# Shaping a minibinder against a Megamimivirinae Kelch-like protein

The starting design was an 81-residue minibinder that laid two helices against the strands and loops of a Kelch-like protein from Megamimivirinae.

Target sequence: MSQFDATKLLKNYQTKKINFEPYLKCSKLKKYKHISKKNFDKLQPNKTYIKYIKNEDLYQDKNYDKHIRCGGILINGGYFIHDKFYASDNTDKWTHLLLKFVPFPTIIETENGIDEINEYENHIFTIKISNYHLFYRFFNKN

Starting binder: QPLSQREQLEEIENDREEAYLQRYAAIEAASEAGSAEEEAALEALEEENREFQRRLLAQRRLEAQGELTAEQLEEFRRSVN

This is the structural model for those sequences.
Amino acid sequence: MSQFDATKLLKNYQTKKINFEPYLKCSKLKKYKHISKKNFDKLQPNKTYIKYIKNEDLYQDKNYDKHIRCGGILINGGYFIHDKFYASDNTDKWTHLLLKFVPFPTIIETENGIDEINEYENHIFTIKISNYHLFYRFFNKN
Amino acid sequence: QPLSQREQLEEIENDREEAYLQRYAAIEAASEAGSAEEEAALEALEEENREFQRRLLAQRRLEAQGELTAEQLEEFRRSVN
């Protein structure tokens, strides 16, 4: 019987912490915190904004700001059975986040030099948690 | 290290984006989807944001030209809070 040392393998794999400080210094992540799945019980649906970085984009270059995806308002977390999303209150079952993108209108210059307000449409989408490094911020009460 | 004027304008824009998102979410929570109340509240929010965006662009143009004073920037910050 082979005594596989899974604990040692996992410990070696887990001792290397990723340093997110270059990303957290970007203005896009001001007041954001990194979050891992172990702490998803801290997330509050409809009161949390989520931003994220694709795993494959991490430290590809020093354009940290460009790696940060706009994300969306957290509607809920859950999982898929076949092609249908099921929301769950049990964060241990979450494989995906259901997000709502609400674009912040900004001024753009057109090819004619006219300043226009950019008003992209809202949309709801999912992300697979395992593909991303996640960052969160709660909405403040006024 | 004190923030540059450009960094201060970025901070103001990011704080406004957060406030915009928070107000958007609050309007949806307080209103039935597609109701007249929701539509009016969202229209008012969007109109406020259009005014903010035009003022921010004016500040950015002054900053890029080296003509933005600390007093102008502080007045802008107070006026949009």

Binder helix 1 paired E11, E18 and E28 with target K30, R137 and K100, respectively, while its Y20, L21 and Y24 lay against the target's V102–P105 loop. From helix 2, N49 and Q53 hydrogen-bonded to the backbone of target P105, and R50 and R61 reached target E119 and D115. All structures and outcomes here are a model's predictions, plausible but not checked by experiment.

## 1. A25→M

A25→M, in helix 1, left predicted affinity essentially unchanged. Methionine kept alanine's contact with target F139 and also reached target K47 and I73, but losses elsewhere, including binder E11's salt bridge, may have offset this. The starting design remained the current lead.

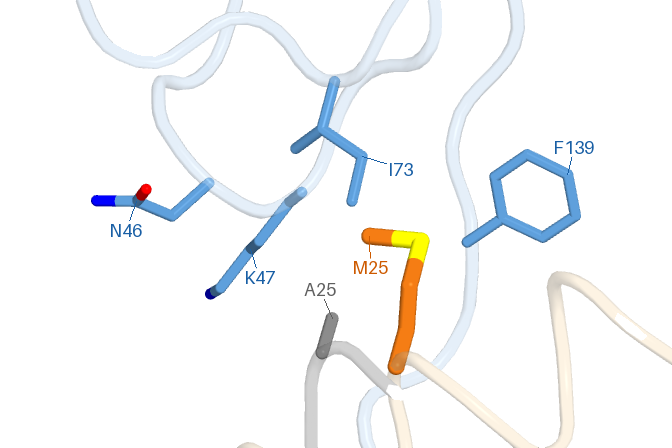
A25→M, old side chain gray and new orange, with target N46, K47, I73 and F139 in blue. These views use one predicted model apiece and draw its polar contacts as dashes; only those that persist from model to model count as bonds in the text.

## 2. R61→M

R61→M, in helix 2, was predicted to diminish binding. Arginine had formed a salt bridge with target D115, which neutral methionine cannot do. That probably mattered, though the candidate could not be placed reliably.

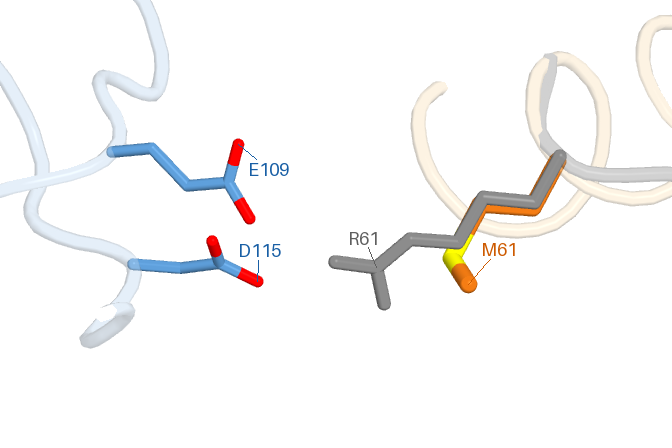
R61→M overlaid on the earlier pose, with target E109 and D115.

## 3. A26→E

With A26→E in helix 1, predicted affinity rose. Alanine had made no consistent contact, and glutamate only grazed target N140, while binder E18 gained packing against target Y32. These contacts did not clearly explain the benefit. This candidate became the current lead.

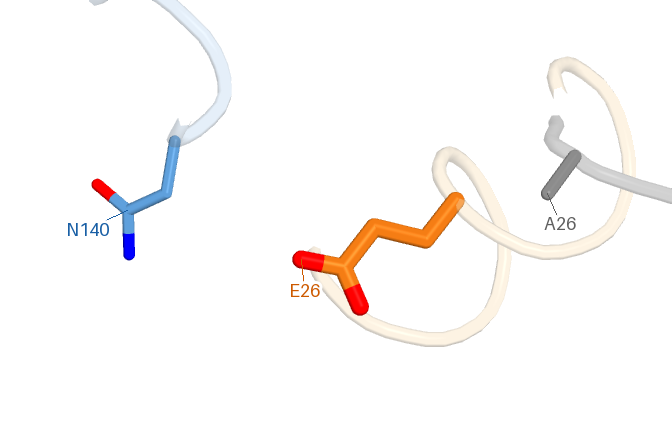
A26→E beside target N140.

## 4. R50→V

The helix 2 candidate R50→V was predicted to bind worse. Arginine had rested on target I117 and paired with target E119, whereas valine merely brushed the target's I107 and I117. A short nonpolar side chain apparently replaced neither the reach nor the charge.

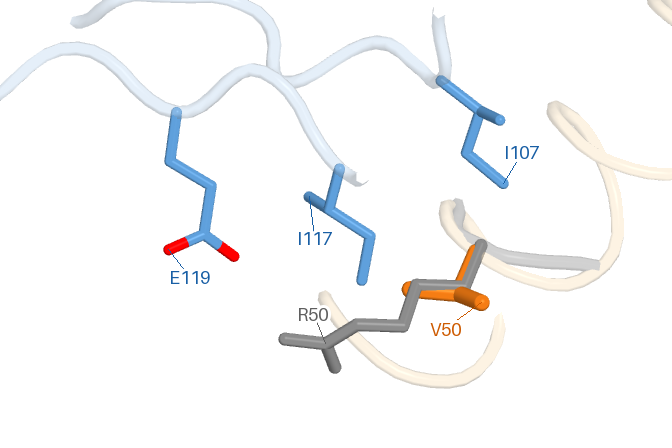
R50→V with target I107, I117 and E119.

## 5. N14→D

N14→D, in helix 1, was predicted to boost binding. Aspartate preserved the hydrogen bond and packing with target S27 and turned a simple contact with target K28 into a salt bridge. Adding charge without altering shape seemingly outweighed the loss of binder R50's salt bridge. The change joined A26→E in the current lead.

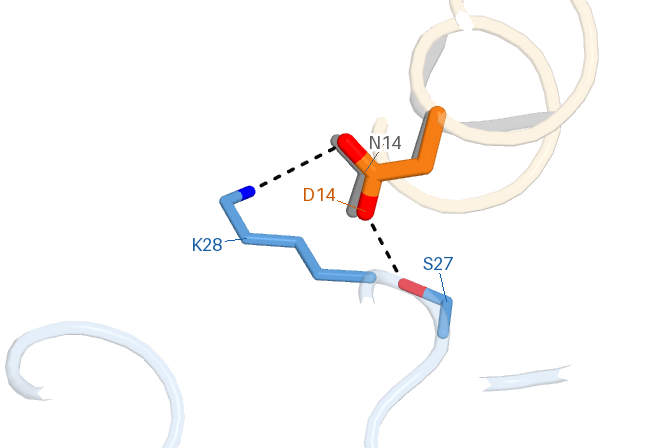
N14→D with target S27 and K28.

## 6. L57→E

Predicted affinity fell sharply with L57→E in helix 2. Leucine had lain against target D115, so glutamate would likely have brought two negative charges together. No dependable pose emerged to confirm this.

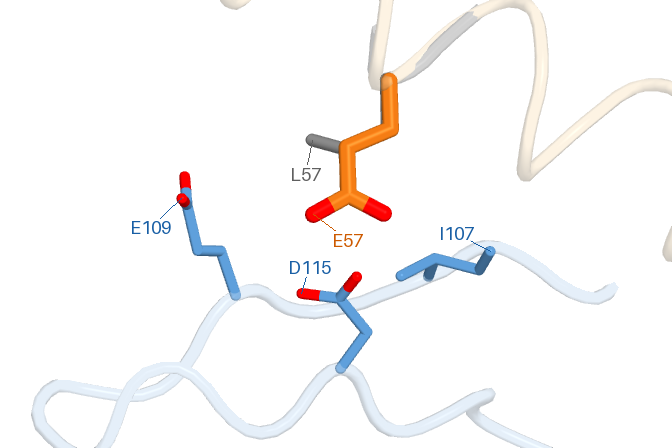
L57→E overlaid on the earlier pose, with target I107, E109 and D115.

## 7. E13→D

E13→D, in helix 1, was predicted to destabilize the complex greatly. Glutamate had skimmed target F104 and T106, and aspartate skimmed only the former, too small a difference to explain the result. Binder E18, R50 and Q53 also lost contacts, perhaps because aspartate supports a helix less well.

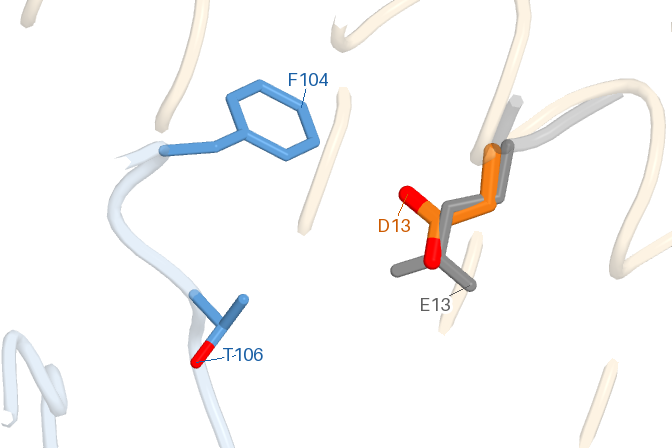
E13→D near target F104 and T106.

## 8. E11→Q

The candidate carrying E11→Q in helix 1 was predicted to bind far worse. Glutamine has glutamate's length but lacks the charge that had paired with target K30. Losing that salt bridge was a plausible cause, although the new arrangement was uncertain.

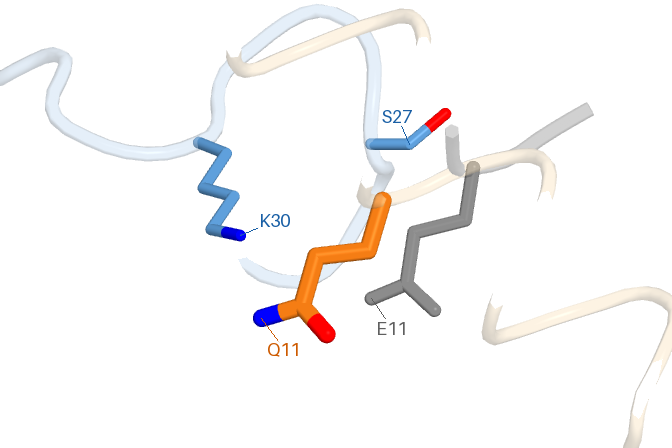
E11→Q with target S27 and K30.

## 9. D15→W

D15→W, one helical turn along, was predicted to diminish binding severely. In the current lead, D15 also formed a salt bridge with target K30. Tryptophan removed the charge and added bulk; without a trustworthy pose, either could have been responsible.

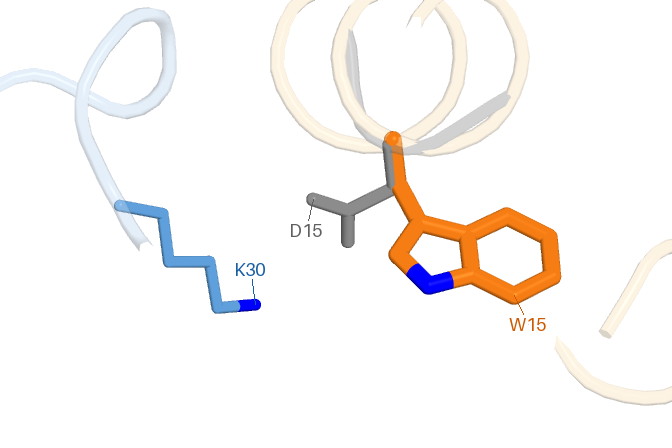
D15→W overlaid on the earlier pose, with target K30.

## 10. Q53→L

With Q53→L in helix 2, predicted affinity fell steeply. Glutamine had hydrogen-bonded to the target's P105 backbone and lain along its P105–I107 stretch. Leucine, unable to make that bond, sat against target P103, F104, P105 and Y120. The binder shifted and lost its salt bridges to target K30, suggesting that Q53 helped hold it in register.

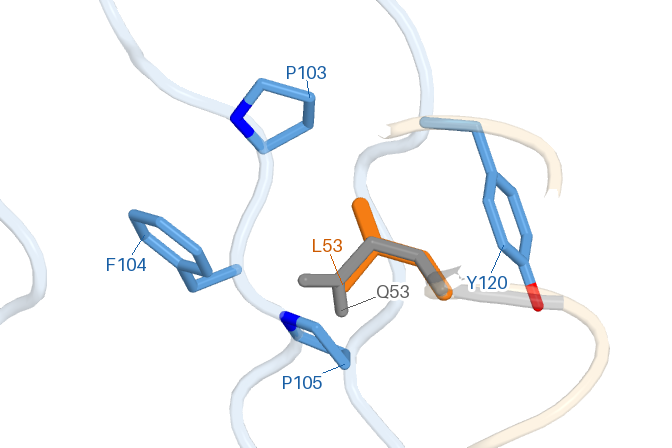
Q53→L with target P103, F104, P105 and Y120, the old binder overlaid on the new pose.

## 11. R54→F

R54→F, in helix 2, was predicted to destabilize the complex. Phenylalanine retained arginine's contact with target I107 and added target I114, but binder D14, R16 and E18 lost some of their earlier packing. The local gain may have come at helix 1's expense.

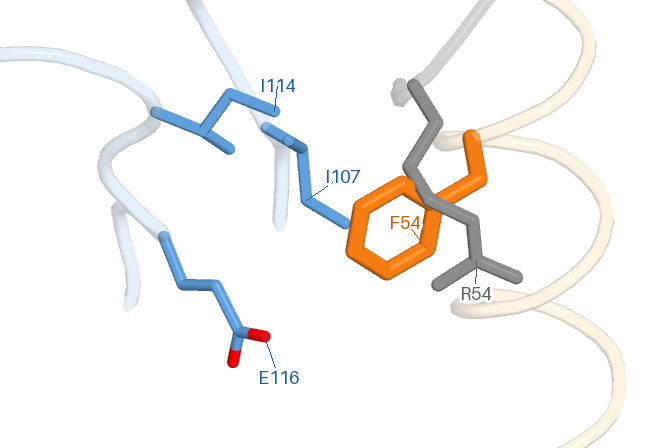
R54→F with target I107, I114 and E116.

## 12. Y24→D

A large fall in predicted affinity followed Y24→D in helix 1. Tyrosine had leaned on target V102 and hydrogen-bonded to target N122. Aspartate was probably too short and polar to fill both roles, though its placement remained unresolved.

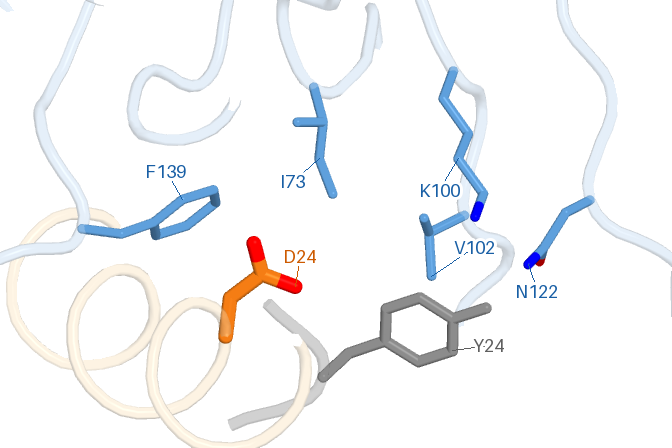
Y24→D overlaid on the earlier pose, with target I73, K100, V102, N122 and F139.

## 13. E26→G

E26→G was predicted to diminish binding greatly. Glutamate had by now only a glancing contact with target K141, and glycine had no steady partner, yet binder E18 and Q22 lost hydrogen bonds to target R137. Glycine may have loosened helix 1, although that would not explain glutamate's earlier advantage over alanine.

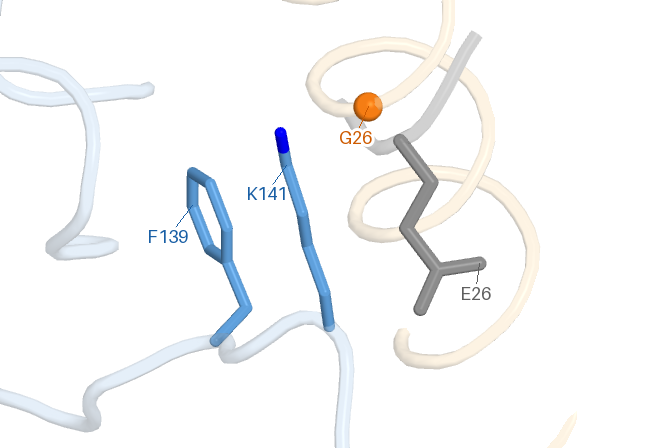
E26→G near target F139 and K141.

## 14. E11→D

The E11→D candidate was predicted to bind worse. Aspartate kept the charge but lost the salt bridge to target K30, only brushing target S27. Together with E11→Q, this suggested that the position needed both a negative charge and glutamate's length.

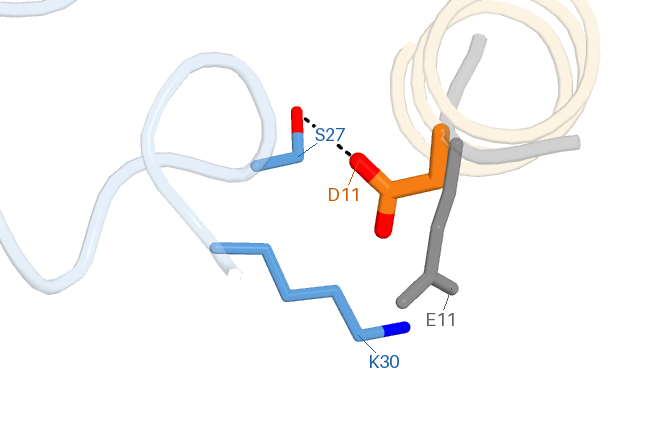
E11→D with target S27 and K30.

## 15. F52→S

F52→S, in helix 2, was predicted to destabilize the complex severely. Phenylalanine had touched target F104 only lightly, and the serine candidate had no reliable placement, so contacts explained little. The ring may have supported the binder's own fold.

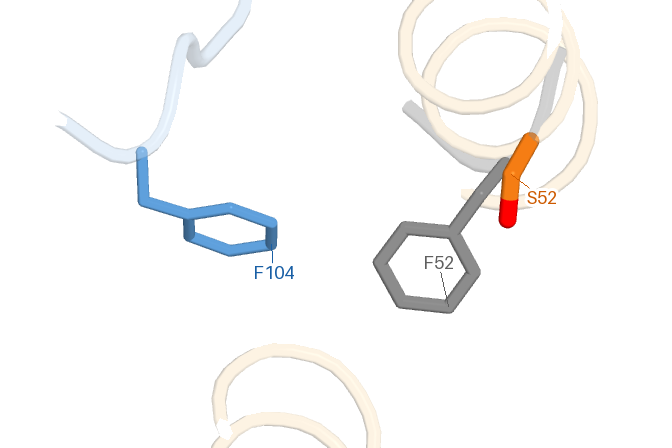
F52→S overlaid on the earlier pose, with target F104.

## 16. N49→V

Predicted affinity fell a long way with N49→V in helix 2. Asparagine had sat against target F104 and hydrogen-bonded to the backbone of target P105. The new pose was uncertain, but valine's side chain cannot donate that bond, a likely reason for the loss.

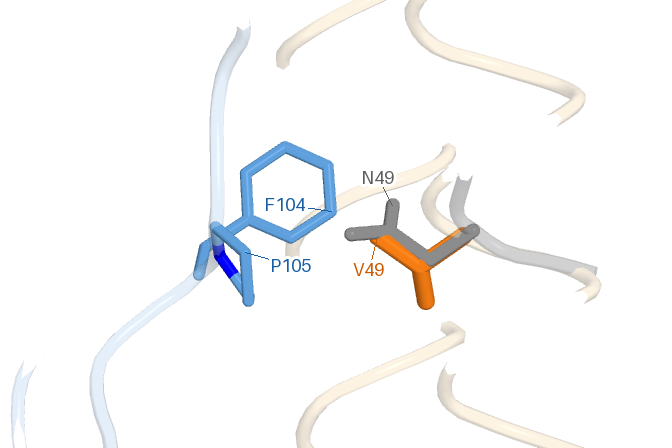
N49→V overlaid on the earlier pose, with target F104 and P105.

## 17. Q22→D

Q22→D, in helix 1, was predicted to stabilize the complex. Glutamine had hydrogen-bonded to the target's R137 and F139 backbone. Aspartate instead formed a salt bridge with target R137, stayed against target F139, and hydrogen-bonded to both backbone and side chain of target N140. A compact acid apparently suited this basic, polar patch, and the change entered the current lead.

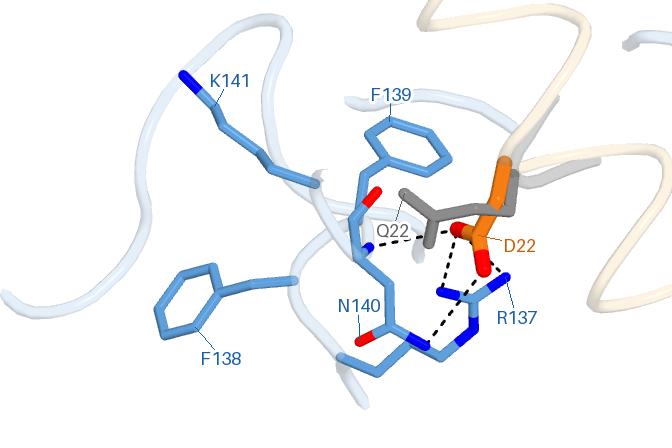
Q22→D with target R137, F138, F139, N140 and K141.

## 18. N49→Q

N49→Q was predicted to diminish binding. Glutamine touched target P105 but lost asparagine's hydrogen bond to that residue's backbone and its contact with target F104. Binder D14's salt bridge also disappeared. Taken with N49→V, this pointed to a need for an amide at asparagine's exact reach.

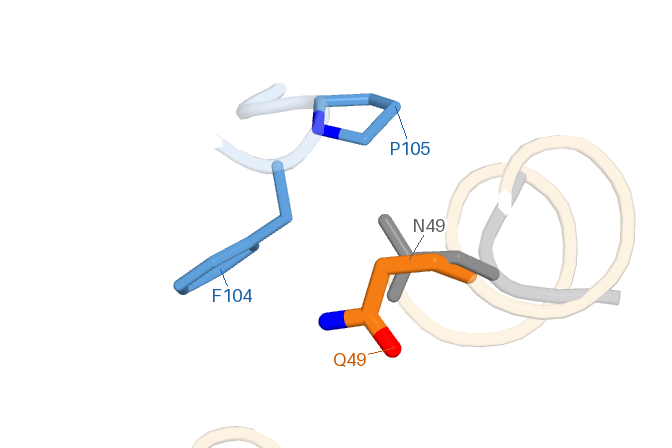
N49→Q with target F104 and P105.

## The final design and what this target wants

The best design combined A26→E + N14→D + Q22→D and was predicted to bind far better than the starting design, with a confidently modelled interface.

Final binder: QPLSQREQLEEIEDDREEAYLDRYAEIEAASEAGSAEEEAALEALEEENREFQRRLLAQRRLEAQGELTAEQLEEFRRSVN

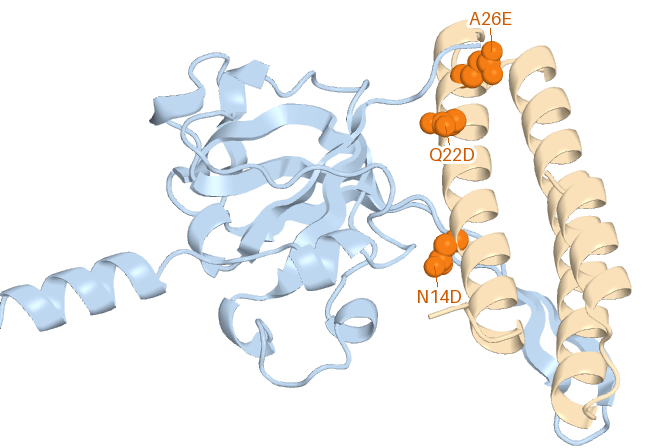
The final complex, target pale blue and binder pale orange, with the changed side chains as orange spheres.

The predictions favor an acidic helix 1 facing the target's basic residues: binder E11 and D15 at target K30, D14 at target K28, and E18 and D22 at target R137. Length appears to count alongside charge, with glutamate preferred at binder position 11, while aspartate serves at 14 and 22. Glutamate is also favored at binder positions 13 and 26, despite limited direct contact.

Around the target's V102–I107 stretch, they favor aromatic binder residues at 24 and 52, with N49 and Q53 hydrogen-bonding to the target backbone. The rest of helix 2 does best keeping arginine at 50, 54 and 61 and leucine at 57.

The changes to avoid are an acid facing target D115, glycine at binder position 26, and hydrophobic replacements for side chains that make salt bridges or backbone hydrogen bonds. Extra nonpolar contact did not raise predicted affinity where it was tried, whereas turning an amide into an acid beside a target lysine or arginine did.